Engineer: The target is Mini-ribonuclease 3 from Bacillota, and the site is a mostly helical patch of its surface. The binder is a nanobody, with residues numbered sequentially along each chain.

Target sequence: METRMIPPLALAYIGDSVYELYIREKLLLSGVTNVRRLHGKAVGYVKAKAQAEGLRRIMDILTEEELNVVKRGRNAKSYTVPKNADVQDYRHATGLEALIGYLYLKGDTDRLMFLMEQLISNIDDEKKGE

Starting nanobody: QVKLEESGGGSVQAGGSLRLSCAASGHTISTVTMGWFRQVPGKEREGVARISTKDGSTWYADSVRDRFTISQDNAKNTVYLQMNSLKLEDTAIYYCTLAVRPSPYSLVPYYVWGQGTQVTVSS

Structure prediction before any mutation:
């Protein structure tokens, strides 16, 4: 199946899981080993506002192809918006997750890692906050 | 065993320029992400610039965009950070980093860090 033909909400569905796995693994490897703390810290990185801020950090380095995927994800209609979520943050987060899902399914793992590493900062300091 | 050696740090007046170098040994840089972080004592480290040596893609923090340029010389196994129009707030310890995926299936890199080189900008 050609990844460009996959609907953007389906790409975001995959990308949500990929990004969560990435965040959980980074936190674990940084020294956060208590599962309750791991969950609490991971939520802070994967929530819509954090993802929208992360997307902003990388917008200028996206290729035309990648930007198109982000725009498709941002413009996709969602029938469910989380309570207390800013609609624009949610749409930007869906755009980011669509991009992550796209690169993952396409097999561009080096590009995916390069971009995901720019989405976050200071993750190595999370063990100090225990 | 991978080792990173930074050089080119020092003192400079505001508005001046410095060029940092980072030579890698024990690993070829042709298929990795390399970059620079900086840290002001007592504050968190922040990413400054990164380069994917495989395809030349770069990233810059907003605070240094248009002033700093990261580049590579694979023949010398070295990356550079050209720092122009330096400001007082650029004063920090600059660390070279090398990020390697431990397997083709890993999304989380393993990082190697240099010892750091001091950059001091004065008015």
């Amino acid at each position: 199946m050609e990844t460009r033909m996959i609907p953007p909400l389906a790409l975001a569905y995959i990308g949500d899981s990929v990004y969560e796995l990435y965040i959980r693994e980074k936190l674990l490897l940084s020294g956060v080993t208590n599962v309750r703390r791991l969950h609490g810290k991971a939520v802070g990185y994967v929530k819509a506002k954090a993802q929208a801020e992360g997307l902003r950090r990388i917008m200028d380095i996206l290729t035309e192809e990648e930007l198109n995927v982000v725009k498709r994800g941002r413009n996709a209609k969602s029938y469910t918006v989380p309570k207390n979520a800013d609609v624009q943050d949610y749409r930007h987060a869906t755009g980011l997750e669509a991009l992550i899902g796209y690169l993952y399914l396409k097999g561009d793992t080096d590009r995916l890692m390069f971009l995901m590493e720019q989405l976050i900062s200071n993750i190595d300091d999370e063990k100090k906050g225990e | 065993q991978v080792k990173l050696e930074e050089s080119g740090g020092g003192s400079v007046q505001a508005g001046g320029s410095l060029r940092l170098s980072c030579a890698a040994s024990g690993h070829t840089i042709s298929t990795v992400t390399m970059g620079w972080f900086r840290q002001v004592p007592g504050k968190e480290r922040e990413g400054v610039a990164r380069i994917s040596t495989k395809d030349g893609s770069t990233w810059y923090a907003d605070s240094v965009r248009d002033r700093f340029t990261i580049s590579q010389d694979n023949a010398k196994n070295t990356v550079y950070l050209q720092m122009n129009s330096l400001k007082l707030e650029d004063t920090a310890i600059y660390y070279c980093t090398l990020a390697v995926r431990p397997s083709p299936y890993s999304l989380v890199p393993y990082y190697v860090w240099g010892q750091g080189t001091q950059v001091t900008v004065s008015s």

Analyst: Every structure and binding effect here is computed rather than measured. Each variant is compared with the parent sequence, meaning the best design so far.

Engineer: Is Pro109Tyr, in the binder's CDR3, harmful or helpful to the complex?

Analyst: Very harmful, by prediction. Pro109 rests against the target's Met113 and Glu117, whereas the tyrosine variant has no reliable placement. Proline restricts the backbone, so it may be holding the loop in shape.

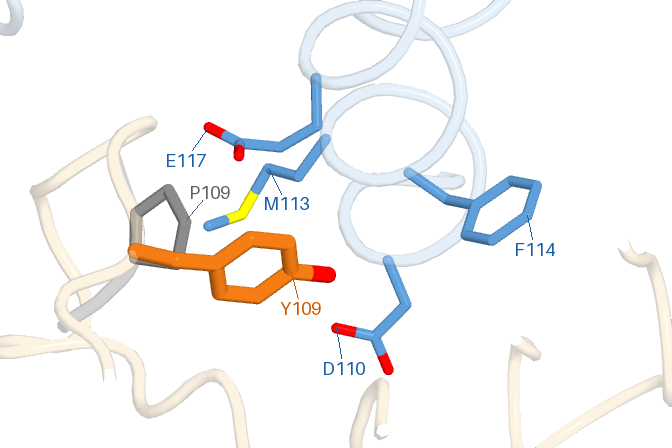
Pro109Tyr near target Met113 and Glu117, with the old side chain gray, the new one orange and target residues blue. Here and below, any dashes link polar atoms that lie close in one sampled model; the description keeps to bonds found in a majority of the models.

Engineer: How would you describe the impact of Trp59Thr in CDR2?

Analyst: Strongly negative, most likely. Trp59 lies against target Ile61 and Gln118, and with threonine the modelled complex becomes uncertain. A small polar side chain probably cannot replace that broad ring.

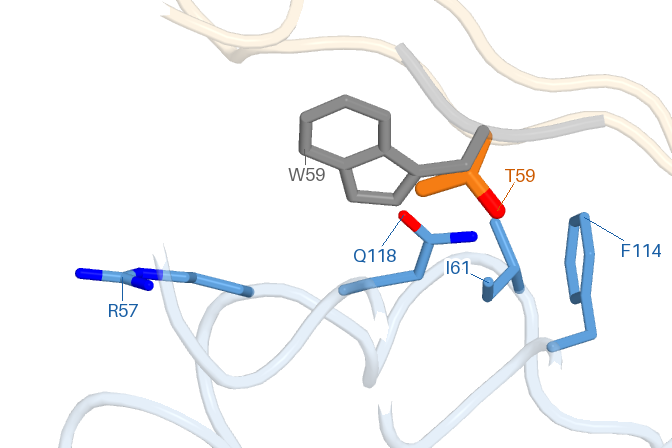
Trp59Thr, overlaid on the parent's pose, near target Ile61 and Gln118.

Engineer: Assess whether Leu107Ile with Pro109Gly, both in CDR3, damages binding.

Analyst: It does; predicted binding suffers badly. Residue 107 moves from target Leu112 and Met116 to Tyr104 and Thr109, and Gly109 only grazes target Leu29 and Met113. The hydrogen bond to target Glu117 passes from binder Tyr111 to Thr33. Glycine may loosen the loop, though either swap could be responsible.

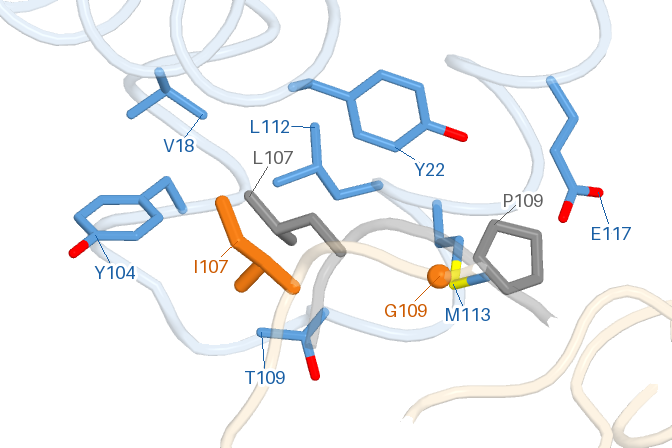
Leu107Ile and Pro109Gly near target Tyr104, Thr109, Leu112 and Met113.

Engineer: Is the binder improved by Ser52Arg in CDR2 with Val108Ser and Pro109Glu in CDR3?

Analyst: It appears not; predicted binding worsens greatly, and no dependable pose emerges. In the parent, Ser52 touches target Phe114, while Val108 nestles among target Tyr22, Glu25, Lys26 and Leu29. Losing that nonpolar packing could hurt, as could placing an acid near target Glu117, but the effects can't be separated.

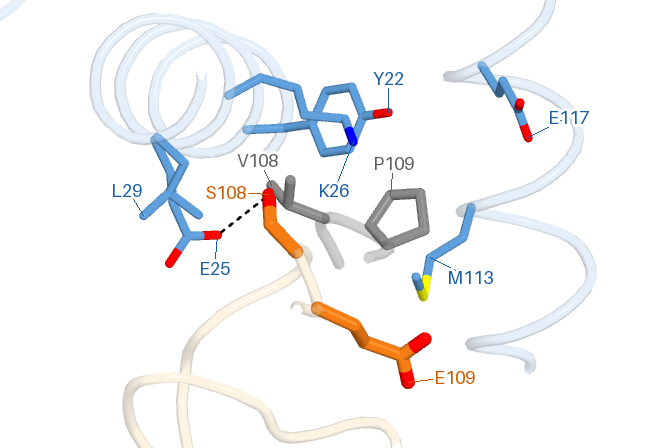
Val108Ser and Pro109Glu near target Tyr22, Glu25, Lys26 and Glu117.

Engineer: True or false: Lys54His in CDR2, with Ser106Arg and Tyr111Val in CDR3, would outperform the parent sequence.

Analyst: False, it is expected to underperform. His54 touches target Asp110 without lysine's salt bridge, and Val111 loses tyrosine's hydrogen bond and packing with target Glu117. Arg106 forms a salt bridge to target Glu25, which serine hardly reaches, but that apparently doesn't cover the losses.

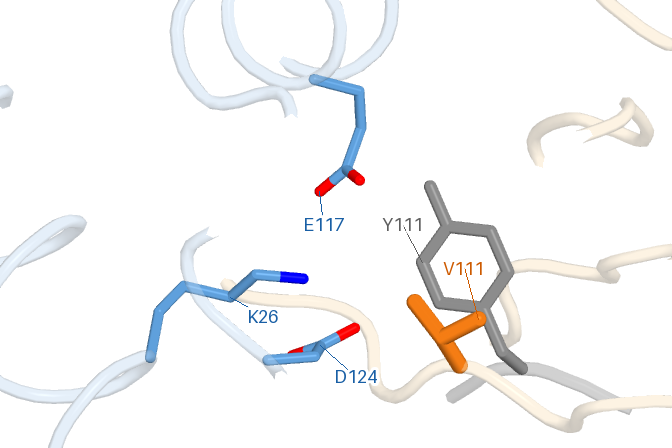
Tyr111Val near target Lys26, Glu117 and Asp124.

Engineer: Is Tyr110Lys, in CDR3, harmful or helpful?

Analyst: Helpful in the predictions, so it joins the parent sequence. Neither side chain has a lasting contact with the target. Binder Val32 gains packing against target Met113, but the contacts offer no direct explanation.

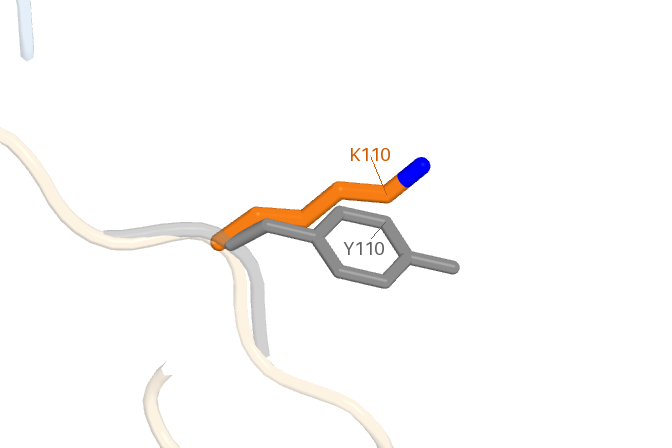
Tyr110Lys, with no target residue close enough to be drawn.

Engineer: How would you describe the impact of Tyr111Lys next door?

Analyst: Strongly negative, the predictions suggest. Tyr111 both lies against target Glu117 and hydrogen-bonds to it, while the lysine variant cannot be placed with confidence. Lysine might seem a natural partner for glutamate, but the ring and hydroxyl probably fit better than a flexible charge.

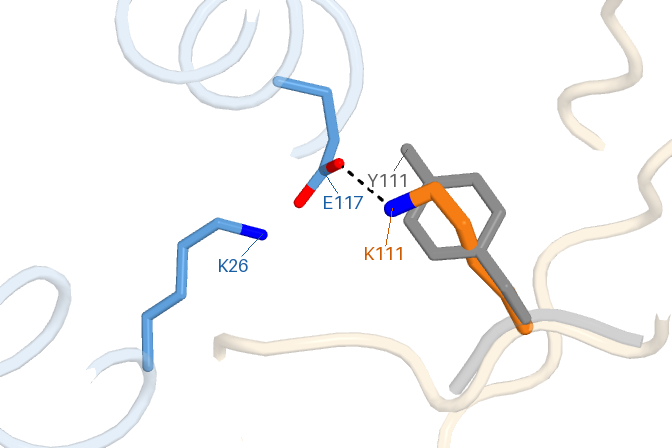
Tyr111Lys near target Lys26 and Glu117.

Engineer: Assess whether Thr53Ile and Lys54Arg in CDR2, plus Pro102Val in CDR3, damage binding.

Analyst: They don't; predicted binding improves, and all three carry forward. In this parent Lys54 only brushes target Asp110, whereas Arg54 forms a salt bridge with Asp108 in a target loop. Binder Thr33 and Arg50 also gain contact with target Glu117. Positions 53 and 102 make no steady contact before or after, yet the credit belongs to the set.

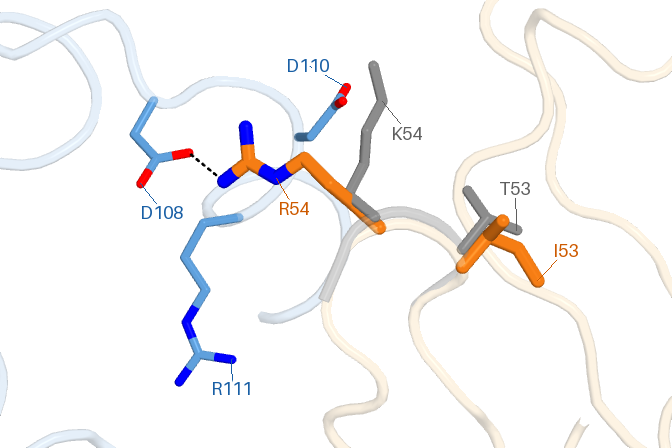
Lys54Arg and Thr53Ile near target Asp108, Asp110 and Arg111.

Engineer: Is the binder improved by Ser52Tyr with Ser106Pro?

Analyst: It appears not; computed binding is far worse. Tyr52 extends beyond target Phe114 to Asp110 and Arg111, hydrogen-bonding to the latter's backbone. But Pro106 loses the hydrogen bond Ser106 now makes to target Glu25, the pose shifts, and binder Thr33 and Arg50 leave target Glu117. Either the bulky ring or the constrained backbone could cause that shift.

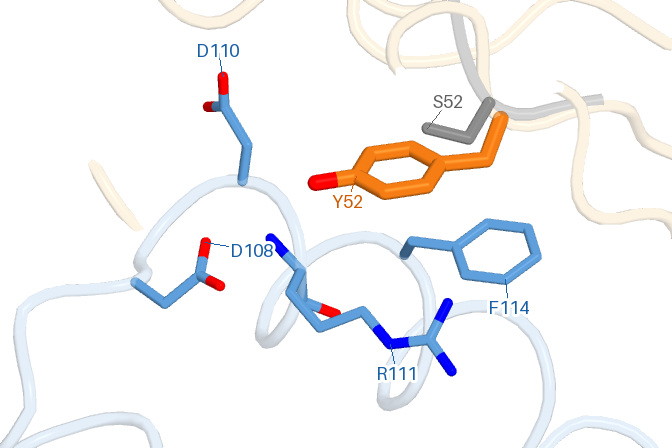
Ser52Tyr near target Asp110, Arg111 and Phe114.

Engineer: True or false: Ala99Pro, Leu107Met and Tyr111Trp, all in CDR3, would beat the parent sequence.

Analyst: False, the variant is predicted to fall far short. In the parent, Ala99 skims target Glu117, Tyr111 hydrogen-bonds to it, and Leu107 sits against target Thr109, Leu112 and Met113. The variant's placement is too uncertain to show which change matters.

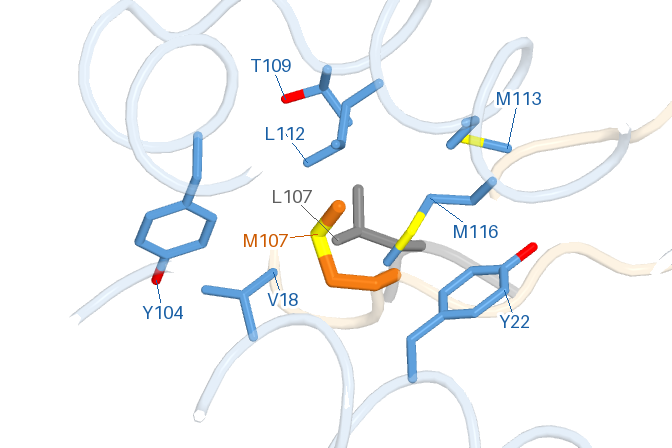
Leu107Met near target Thr109, Leu112, Met113 and Met116.

Engineer: Is Pro109Val alone harmful or helpful?

Analyst: Very harmful, as modelled. It trades proline's packing on target Met113 for contact with Glu117 and a backbone hydrogen bond to target Lys26. Other contacts appear elsewhere too, so contacts alone don't explain the drop. Proline's effect on loop shape is a plausible reason.

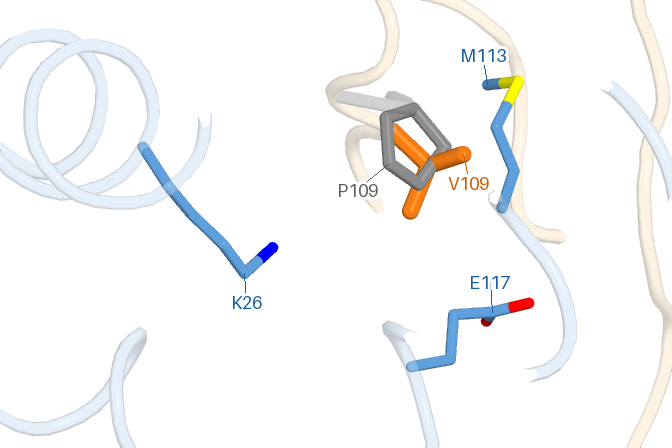
Pro109Val near target Lys26, Met113 and Glu117.

Engineer: How would you describe the combined impact of Arg101Pro, Val108Ala and Pro109Tyr in CDR3?

Analyst: Most likely very negative for predicted binding. Pro101 still touches target Met113 but lacks arginine's salt bridge to Asp110 and hydrogen bond to Thr109. Ala108 no longer reaches target Tyr22, and binder Arg54 loses its bridge to target Asp108. Tyr109 spreads over target Tyr22, Met113 and Glu117, seemingly without compensating.

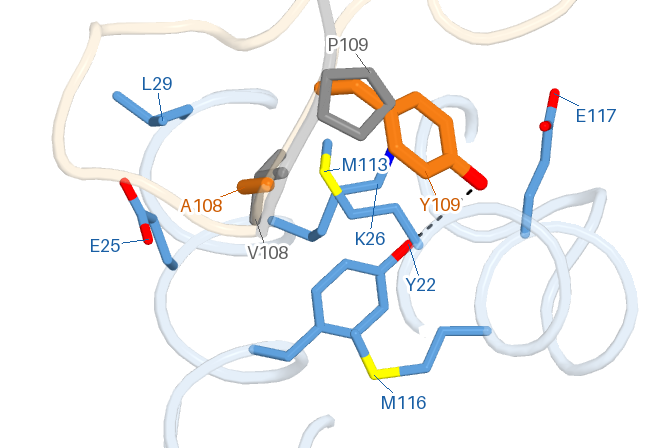
Val108Ala and Pro109Tyr near target Tyr22, Lys26, Met113 and Glu117.

Engineer: Assess whether the reversal Arg54Lys damages binding.

Analyst: It doesn't; predicted binding is about level, and the parent keeps arginine. The salt bridge moves from target Asp108 to Asp110, and one between binder Arg65 and target Asp60 disappears. Either positive residue seems to suit this acidic spot, so arginine alone may not explain the earlier gain.

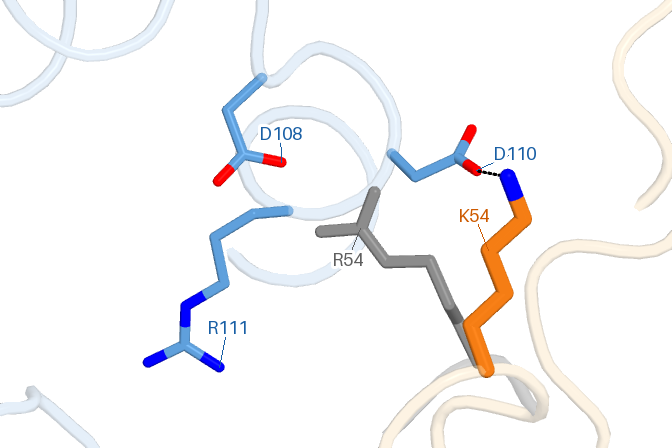
Arg54Lys near target Asp108 and Asp110.

Engineer: Is the binder improved by Arg54Ser, Ser106Thr and Leu107Ile?

Analyst: It appears not; modelled binding worsens. Ser54 loses the salt bridge to target Asp108. Thr106 preserves the hydrogen bond to target Glu25, and Ile107 stays on target Leu112 and Met113 while exchanging Thr109 for Tyr22. The missing charge is a reasonable suspect, though it isn't isolated.

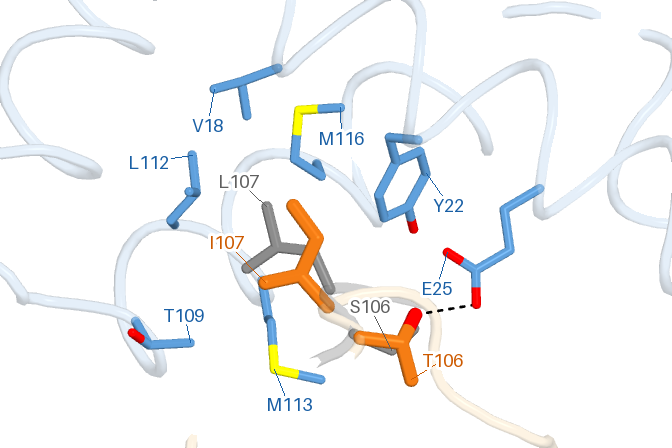
Leu107Ile and Ser106Thr near target Tyr22, Glu25, Leu112 and Met113.

Engineer: True or false: Ile51Met and Thr58Arg in CDR2, with Ser106Gly, would outperform the parent sequence.

Analyst: False, it is expected to do much worse. Positions 51 and 58 remain at the fringe of target Phe114. Gly106 has no hydroxyl to bond with target Glu25, and binder Arg101 and Leu107 both let go of target Thr109. That could reflect a less well anchored CDR3, although the other swaps may contribute.

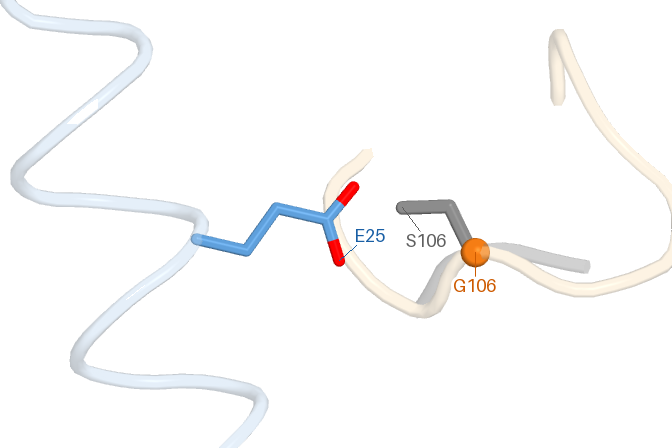
Ser106Gly near target Glu25.

Engineer: Is Trp59Leu harmful or helpful?

Analyst: Harmful, by prediction. Leucine still meets target Ile61 and Gln118, but binder Thr33 and Arg50 lose target Glu117, despite some new packing elsewhere. Taken with threonine, this suggests the position needs a broad surface as well as a nonpolar one.

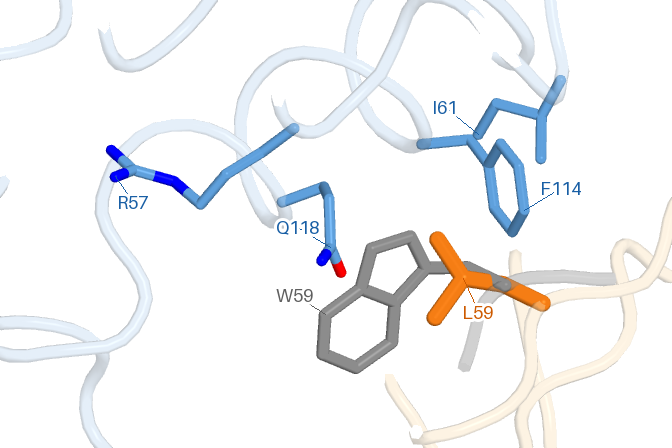
Trp59Leu near target Ile61, Phe114 and Gln118.

Engineer: How would you describe the impact of Thr33Ala in CDR1 with Ser52Leu?

Analyst: Positive, the predictions say, and both enter the parent sequence. Ala33 keeps contact with target Phe114 while giving up threonine's hydrogen bond and packing with Glu117. Leu52 covers target Asp110, Arg111 and Phe114, where serine meets only Phe114. A small and a larger nonpolar side chain may fit well together around that ring, but neither swap appears alone.

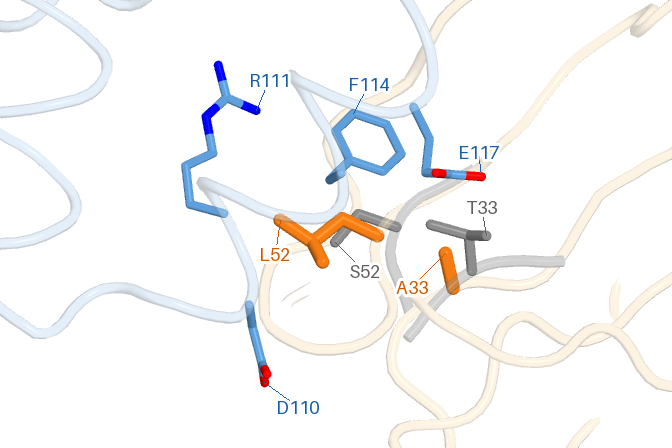
Ser52Leu and Thr33Ala near target Asp110, Arg111, Phe114 and Glu117.

Engineer: Assess whether Pro109Tyr damages binding in this parent sequence.

Analyst: It does; predicted binding suffers, so proline stays. Tyrosine touches the same target residues, Met113 and Glu117, and binder Val102 gains target Leu29. The contacts don't account for the loss, which again may come from loop shape.

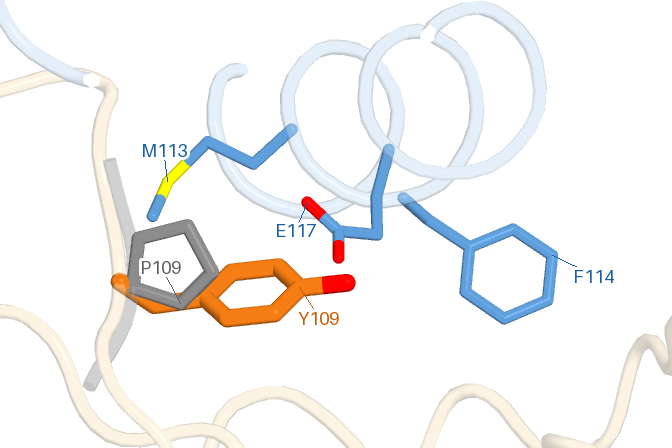
Pro109Tyr near target Met113, Phe114 and Glu117.

Engineer: Which design is best overall?

Analyst: The one carrying Thr33Ala, Ser52Leu, Thr53Ile, Lys54Arg, Pro102Val and Tyr110Lys. It is predicted to bind far better than the start, with a confidently modelled interface.

Final sequence: QVKLEESGGGSVQAGGSLRLSCAASGHTISTVAMGWFRQVPGKEREGVARILIRDGSTWYADSVRDRFTISQDNAKNTVYLQMNSLKLEDTAIYYCTLAVRVSPYSLVPKYVWGQGTQVTVSS

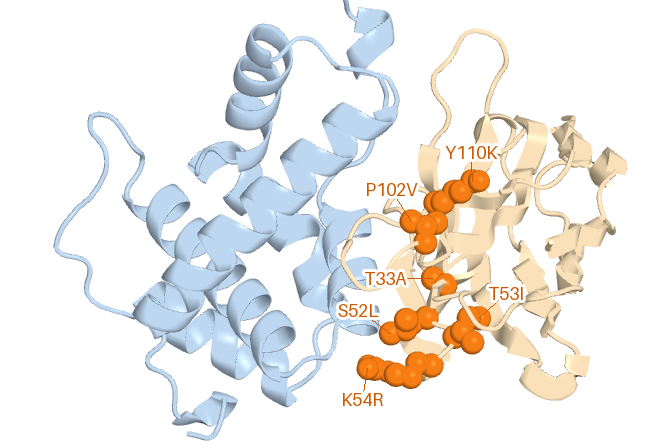
The whole final complex, with the target pale blue, the binder pale orange and side chains that differ from the start as orange spheres.

Engineer: What does this target want from a binder?

Analyst: The predictions favor nonpolar packing along the target helix bearing Met113 and Phe114, with positive charge beside it. Binder Ala33 and Leu52 meet target Phe114, and the broad ring of binder Trp59 covers target Ile61 and Gln118. Arginine or lysine at binder position 54, together with Arg101, matches the acidic patch at target Asp108 and Asp110.

In CDR3, they favor a small hydroxyl side chain at 106 for target Glu25, leucine at 107 against target Leu112 and Met113, valine at 108 beside target Tyr22, proline at 109, and tyrosine at 111 for target Glu117. Lysine at 110 helps without a steady contact. The evidence for binder positions 33, 52, 101 and 106 to 108 comes only from combined swaps, so it is less certain.

They disfavor replacing binder Pro109, shrinking Trp59 or exchanging Tyr111 for a simple positive charge. Extra contacts are no guarantee either, since several variants gain them and are still predicted to bind worse.